A nanobody against a Clostridiaceae single-stranded DNA-binding protein

One tryptophan, the only one in its chain, sits on a strand of our target, the single-stranded DNA-binding protein from Clostridiaceae. The site around it mixes aromatic rings with charged side chains, and our binder is a nanobody. None of these designs has been made or tested, so every structure and every effect on binding is a prediction.

The target sequence: MNKVLLIGRIVKTPELRHTTEKNIPYLKFILAVDREFKNINKDKETDFIQIALWGRIAESLVEHLEKGRLINVIGRLKVGSYEIQEGERKYYAEIIAEQINFLDFKKEEKTN

The starting nanobody: EVQLVESGGGVVQPGGSLRLSCAASGSLADFDIVAWYRQAPGKQRELVALIDLLGNTESADSVKGRFTISRVNAKDTVYLQMNSLRPEDTALYYCYMLELEEDDAKRYWGQGTLVTVSS

Residues are numbered sequentially along each chain, with no antibody numbering scheme. At the outset, the binder's CDR1 loop pairs Asp30 and Asp32 with the target's Arg17 and Lys28, CDR2 lies against target Lys28 and Ile30, and CDR3 stretches from target Thr19 to Tyr92. The binder's framework also takes part, with Tyr37 and Leu47 resting on target Ile84. Each step changes the binder and is compared with the template, meaning the best design so far.

Step 1. We change leucine 54 to phenylalanine in CDR2 and leucine 100 to phenylalanine in CDR3, and the calculation favors the result. Leucine 54 reaches only the target's Ile30, whereas the ring also meets Phe29 and Gln50. Position 100 stays against target Tyr92. Broader nonpolar surfaces probably fill these spots better, and both rings enter the template.

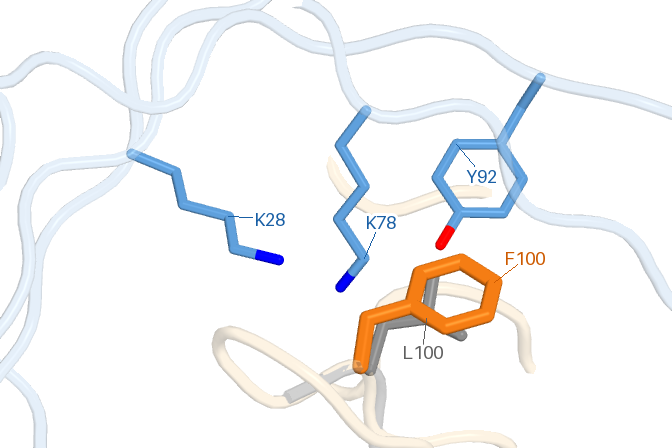
Leucine 100 to phenylalanine beside target Lys28, Lys78 and Tyr92, with the old side chain gray, the new one orange and target residues blue. Only one of the repeated predictions is pictured each time, with dashes for its possible hydrogen bonds; the text follows the consensus of the predictions, so the two can differ.

Step 2. Phenylalanine 54 to lysine, with aspartate 103 to glutamine in CDR3, is strongly disfavored. The template has its ring against target Ile30 and a salt bridge from Asp103 to target Arg76, but the variant settles into no reliable binding position. Putting a charge on a nonpolar patch is a plausible cause, though the missing acid may contribute.

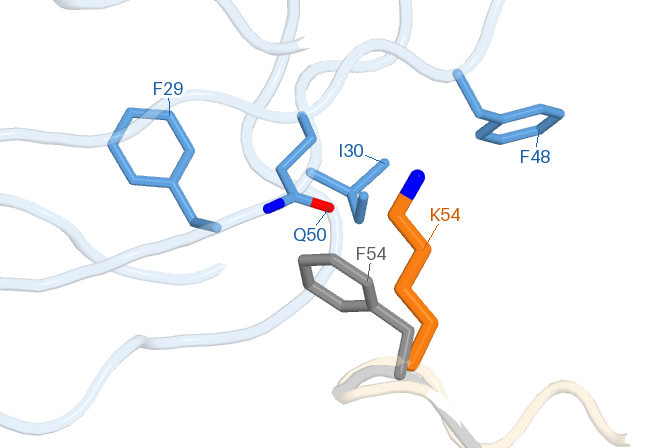
Phenylalanine 54 to lysine, laid onto the earlier design's pose, with target Phe29, Ile30, Phe48 and Gln50.

Step 3. Next come phenylalanine 54 to arginine and, in CDR3, glutamate 99 to serine. The calculation disfavors them. Arginine still lies on target Ile30 and hydrogen bonds to the backbone of Phe48, but gives up Phe29 and Gln50. Serine loses the glutamate's contact with target Thr19 and hydrogen bonds to Thr20, and only grazes Tyr26. Either loss could matter.

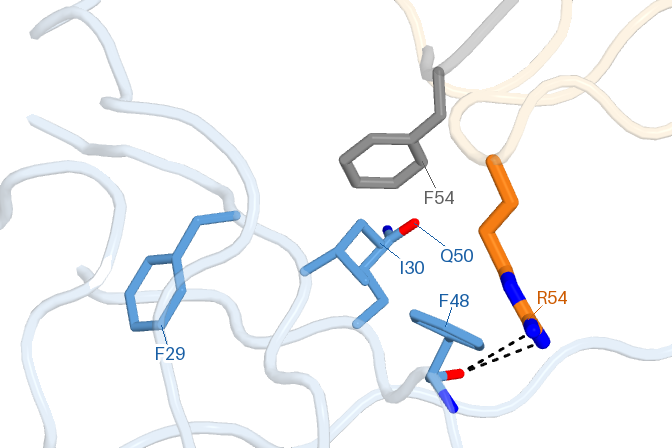
Phenylalanine 54 to arginine near target Phe29, Ile30, Phe48 and Gln50.

Step 4. Within CDR3, phenylalanine 100 to leucine and glutamate 102 to proline leave the calculation indifferent. Leucine keeps the contact with target Tyr92. Proline still rests on that lone tryptophan, target Trp54, but replaces a salt bridge to Arg76 and a backbone hydrogen bond to Lys78 with a backbone bond to Arg76. The bridge seems dispensable in this setting, and we keep the template.

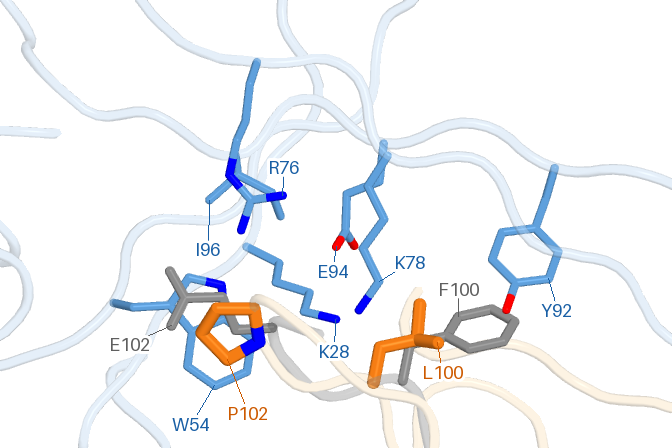
Phenylalanine 100 to leucine and glutamate 102 to proline, with target residues including Trp54, Arg76, Lys78 and Tyr92.

Step 5. At the end of CDR3, we try arginine 107 to tyrosine and tyrosine 108 to asparagine, a pair the calculation disfavors. The arginine hydrogen bonds to the backbone of target Ser81, and the original tyrosine to target Glu21. Neither replacement finds a lasting partner, which may account for the decline.

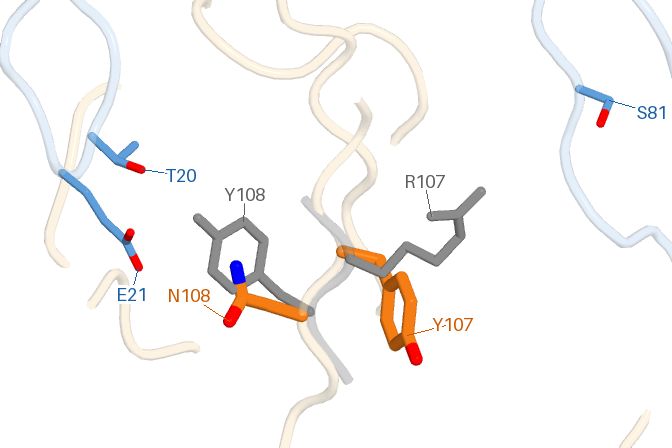
Arginine 107 to tyrosine and tyrosine 108 to asparagine near target Thr20, Glu21 and Ser81.

Step 6. Aspartate 30 to arginine in CDR1, together with leucine 50 to tryptophan in CDR2, is heavily disfavored. Reversing the charge ends the salt bridge with target Arg17, and the residue instead touches Thr20 and bonds through its backbone to Tyr26. The bulky tryptophan trades the leucine's contact with target Tyr82 for one with Lys90. We cannot separate the two effects here.

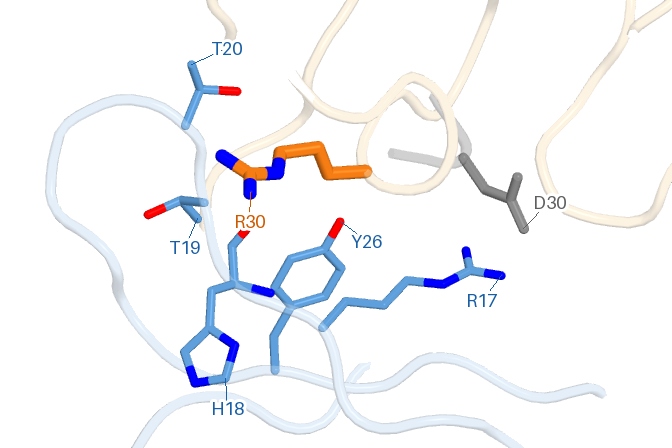
Aspartate 30 to arginine among target Arg17, His18, Thr19, Thr20 and Tyr26.

Step 7. With aspartate 103 to tyrosine and tyrosine 108 to threonine, both in CDR3, the calculation sees little difference. The new ring lies against target Arg76 in place of a salt bridge, a reasonable exchange given arginine's flat end. Threonine drops the hydrogen bond to target Glu21. Neither original side chain looks essential, and the template stands.

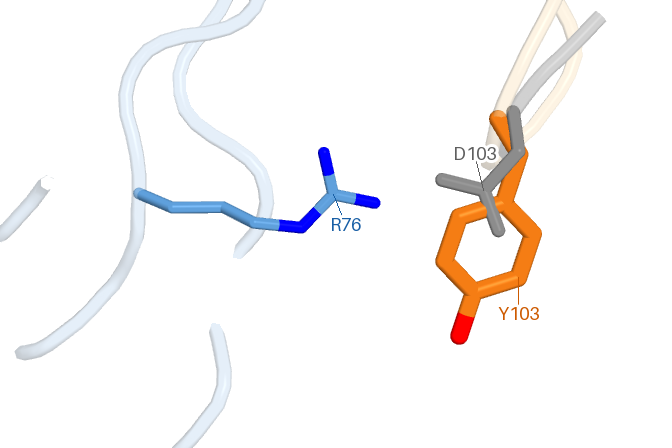
Aspartate 103 to tyrosine beside target Arg76.

Step 8. Now we take aspartate 32 to tyrosine in CDR1 and tyrosine 96 to aspartate at the base of CDR3. This variant is disfavored. Tyrosine 32 hydrogen bonds to target Gln50 and removes an acid from near Glu94, but forfeits the salt bridge with Lys28. Position 96 loses its faint touch on target Tyr82. The bridge may be the cost, or the new charge may unsettle the nanobody itself.

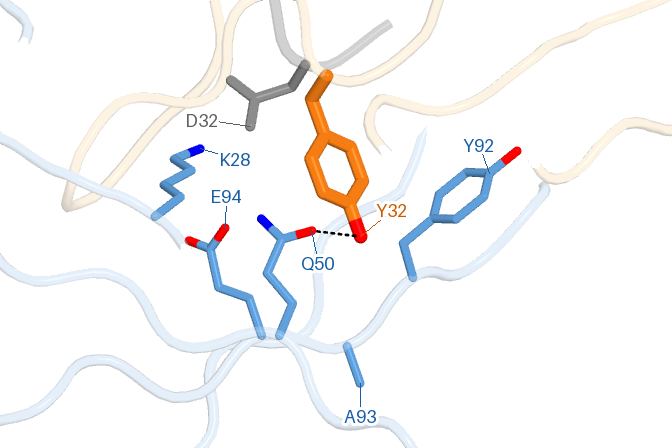
Aspartate 32 to tyrosine, with target residues including Lys28, Gln50 and Glu94.

Step 9. Leucine 53 to asparagine in CDR2 and glutamate 99 to leucine in CDR3 are favored by the calculation. Asparagine leaves target Lys28 and hydrogen bonds to Gln50, amide to amide. Leucine 99 exchanges target Thr19 and Thr20 for nonpolar contact with Tyr26. The whole binder shifts: its Asp32 gains contacts with target Lys28 and Gln50, and its Phe54 moves from target Phe29 to Phe48. Binder Asp103 and Arg107 lose their bonds to the target, so the gain may come from the new seating as a whole. We carry both changes forward.

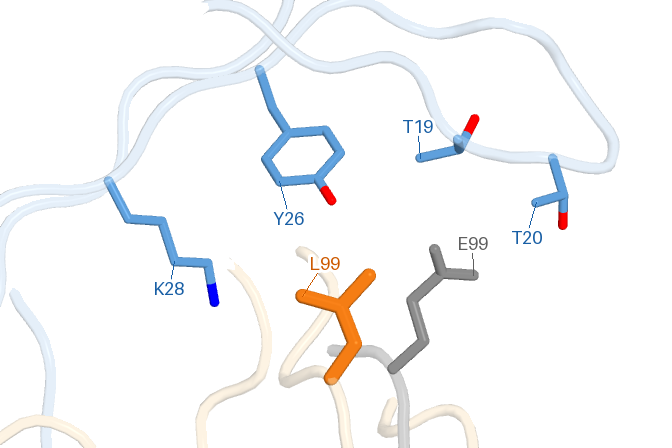
Glutamate 99 to leucine near target Thr19, Thr20, Tyr26 and Lys28.

Step 10. In CDR3, phenylalanine 100 to tyrosine and glutamate 102 to aspartate are disfavored by a wide margin. Tyrosine keeps target Tyr92 but leaves Tyr82 for Gly80 and Ser81, hydrogen bonding to the serine's backbone. Aspartate retains all the glutamate's partners. Elsewhere, binder Tyr37 stops resting on target Ile84, and binder Asp32 loosens against Lys28. These modest differences do not readily explain so large a drop.

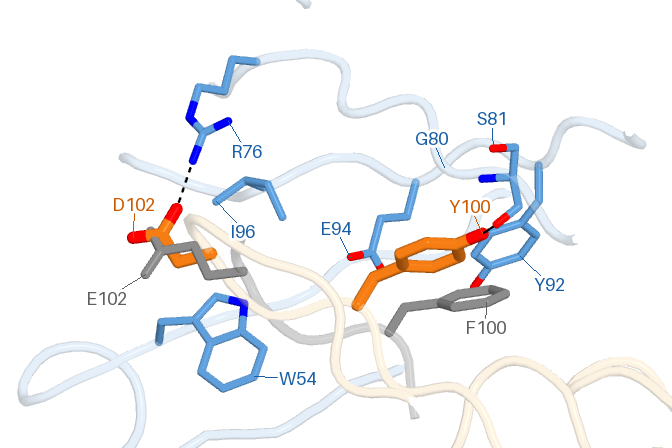
Phenylalanine 100 to tyrosine and glutamate 102 to aspartate, with target residues including Trp54, Arg76, Ser81 and Tyr92.

Step 11. We try phenylalanine 54 to leucine and phenylalanine 100 to leucine, restoring the starting residues, and the calculation disfavors the return. Leucine 54 holds target Ile30 and Phe48 but no longer reaches Ile49 or Gln50. Leucine 100 holds target Tyr92 but misses Tyr82. This agrees with step 1: as a pair, the rings cover more of the target.

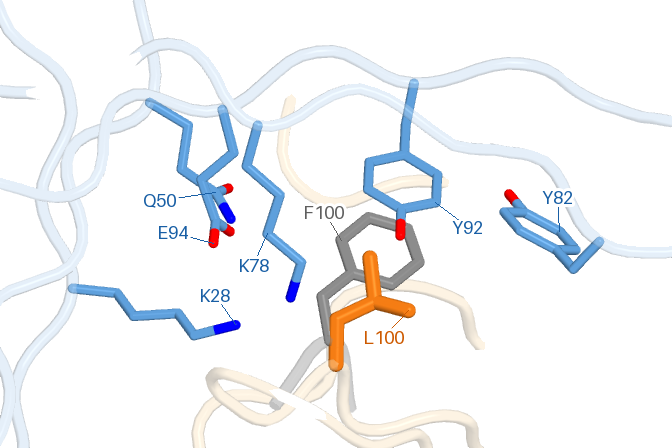
Phenylalanine 100 to leucine, with target residues including Lys28, Tyr82 and Tyr92.

Step 12. Isoleucine 33 to phenylalanine in CDR1 is paired with phenylalanine 100 to tryptophan in CDR3. The combination is disfavored. Both positions let go of target Tyr82: residue 33 moves to Tyr92, and the tryptophan spreads over Gly80, Tyr92 and Glu94. Binder Leu98 also loses Tyr82, and binder Tyr37 slips off target Ile84. The extra bulk apparently displaces a cluster that already fits.

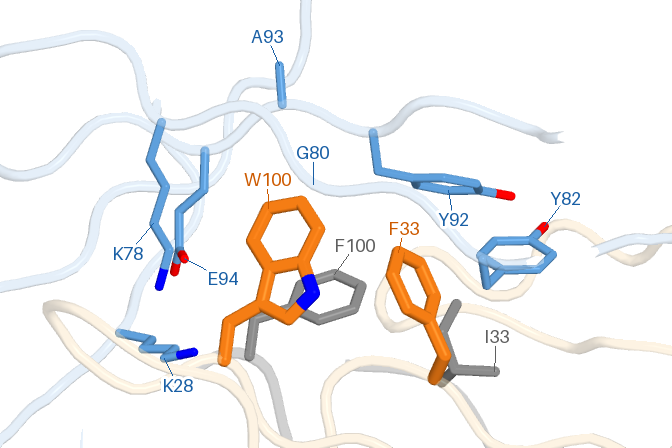
Isoleucine 33 to phenylalanine and phenylalanine 100 to tryptophan, with target residues including Gly80, Tyr82, Tyr92 and Glu94.

Step 13. The changes are asparagine 53 to serine in CDR2 and glutamate 102 to tryptophan in CDR3, and the calculation strongly disfavors them. The shorter serine only brushes target Gln50, without the hydrogen bond. Tryptophan stays on target Trp54 but cannot form the salt bridge to Arg76, and binder Tyr37 again loses contact with target Ile84. Since proline gave up that bridge harmlessly on an earlier template, bulk or the lost Gln50 bond may matter more.

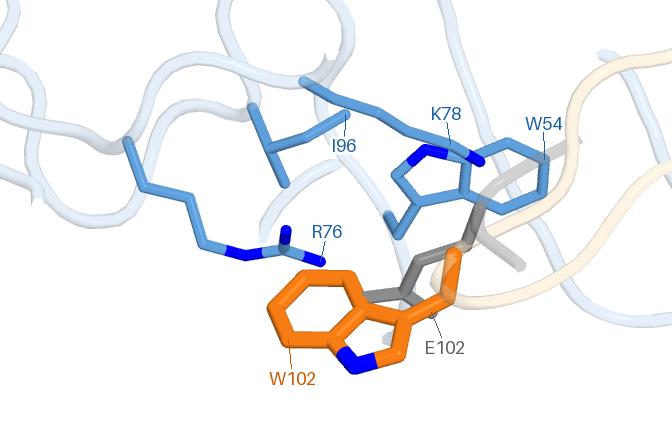
Glutamate 102 to tryptophan beside target Trp54, Arg76, Lys78 and Ile96.

Step 14. Glutamate 101 to proline and lysine 106 to alanine, both in CDR3, are sharply disfavored. In the template, the glutamate touches target Trp54 and bonds through its backbone to Lys78, while the lysine engages target Thr20 and forms a salt bridge with Glu21. The variant yields no dependable arrangement on the target. Proline may bend the loop awkwardly just as alanine removes an anchor.

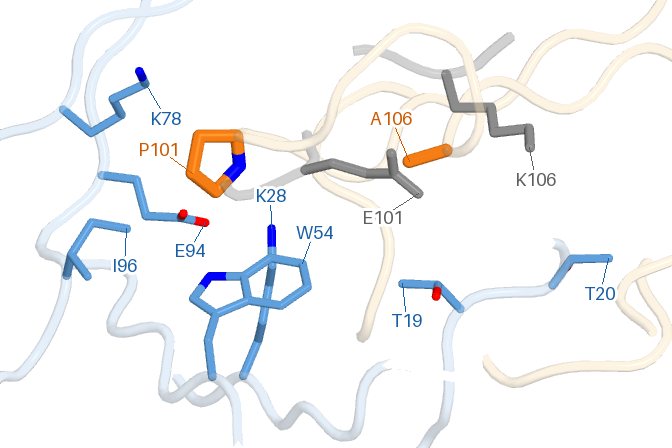
Glutamate 101 to proline and lysine 106 to alanine, with target residues including Thr20, Trp54 and Lys78.

Step 15. For phenylalanine 54 to aspartate in CDR2 and leucine 98 to phenylalanine in CDR3, the result is again strongly disfavored. The template's contacts at stake are position 54 with target Ile30, Phe48, Ile49 and Gln50, and position 98 with target Tyr82. The variant cannot be placed with confidence. A small acid is probably a poor match for that largely nonpolar patch, although crowding at 98 is also possible.

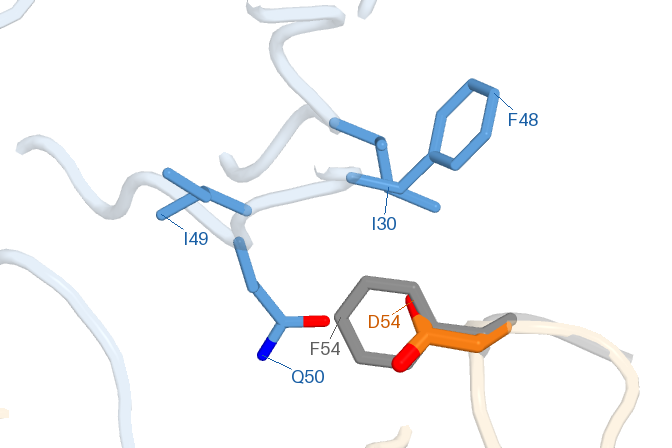
Phenylalanine 54 to aspartate, laid onto the earlier design's pose, with target Ile30, Phe48, Ile49 and Gln50.

Step 16. We change glutamate 101 to leucine and alanine 105 to isoleucine in CDR3. This pair is favored. Leucine keeps the contact with target Trp54, now with an uncharged side chain, though the backbone bond to Lys78 is gone. Isoleucine reaches target Tyr92, where alanine has no regular partner. Covering aromatic rings with hydrocarbon is the likely benefit, and this design becomes the template.

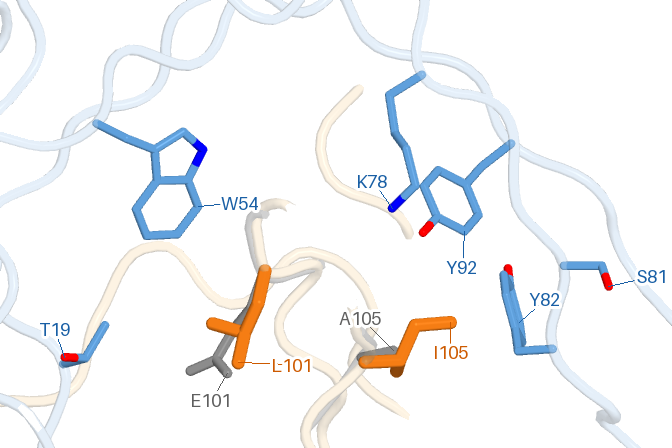
Glutamate 101 to leucine and alanine 105 to isoleucine, with target residues including Trp54, Lys78 and Tyr92.

Step 17. Aspartate 30 to arginine in CDR1, with leucine 101 to tryptophan in CDR3, is neither favored nor disfavored. Arginine puts a like charge beside target Arg17 in place of a salt bridge, and binder Lys106 loses its bridge to Glu21. Perhaps in compensation, tryptophan extends from target Trp54 to Thr19 and Ile24, and CDR1 gains contacts with target His18 and Thr20. Arginine 30 is therefore tolerable in some settings, but the template remains.

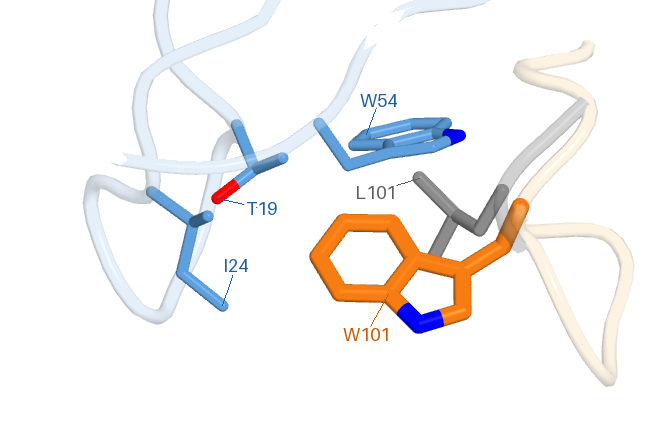
Leucine 101 to tryptophan near target Thr19, Ile24 and Trp54.

Step 18. Phenylalanine 54 to methionine in CDR2 and isoleucine 105 to tryptophan in CDR3 are heavily disfavored by the calculation. Methionine keeps target Ile30 and Phe48 but loses Gln50, and tryptophan, despite its size, only skims target Tyr92. Binder Leu99, Phe100 and Glu102 lose their respective holds on target Tyr26, Tyr82 and Arg76, suggesting that CDR3 is pushed out of place.

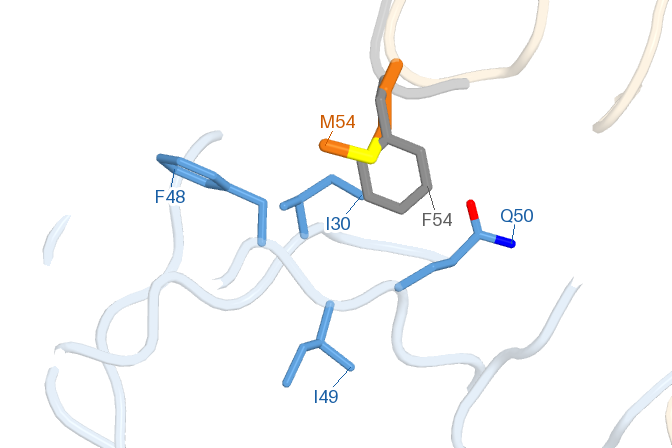
Phenylalanine 54 to methionine beside target Ile30, Phe48, Ile49 and Gln50.

The best design is thus the one from step 16, carrying Asn53, Phe54, Leu99, Phe100, Leu101 and Ile105. The calculation favors it by a large margin over the start and models its interface with confidence.

The final nanobody: EVQLVESGGGVVQPGGSLRLSCAASGSLADFDIVAWYRQAPGKQRELVALIDNFGNTESADSVKGRFTISRVNAKDTVYLQMNSLRPEDTALYYCYMLLFLEDDIKRYWGQGTLVTVSS

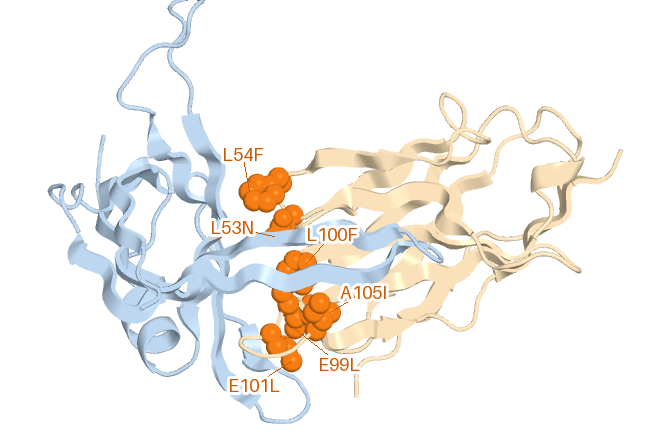
The whole final complex, with the target pale blue, the binder pale orange and the side chains that differ from the start as orange spheres.

So what does this target want? The predictions favor well-fitted nonpolar side chains on its aromatic residues. That means phenylalanine at binder position 54 against target Ile30 and Phe48, and another at 100 against Tyr82 and Tyr92. It means leucines at 99 and 101 on target Tyr26 and Trp54, and isoleucine at 105 on Tyr92. Binder Ile33 and Leu98 complete the cluster around target Tyr82, while framework Tyr37 and Leu47 cover target Ile84.

Around these, the favored design keeps matched polar partners: binder Asn53 with target Gln50, Asp32 with Lys28, and Lys106 with Glu21. The acids at binder positions 30 and 102, facing target Arg17 and Arg76, appear more negotiable.

The predictions argue against a charge or a slimmer side chain at binder position 54, proline at 101, and extra bulk that pulls the binder off target Tyr82 or Ile84. Because all the changes came in pairs, these preferences are inferences, and the firmest is for a ring at 54, since every variant that gives it up is disfavored.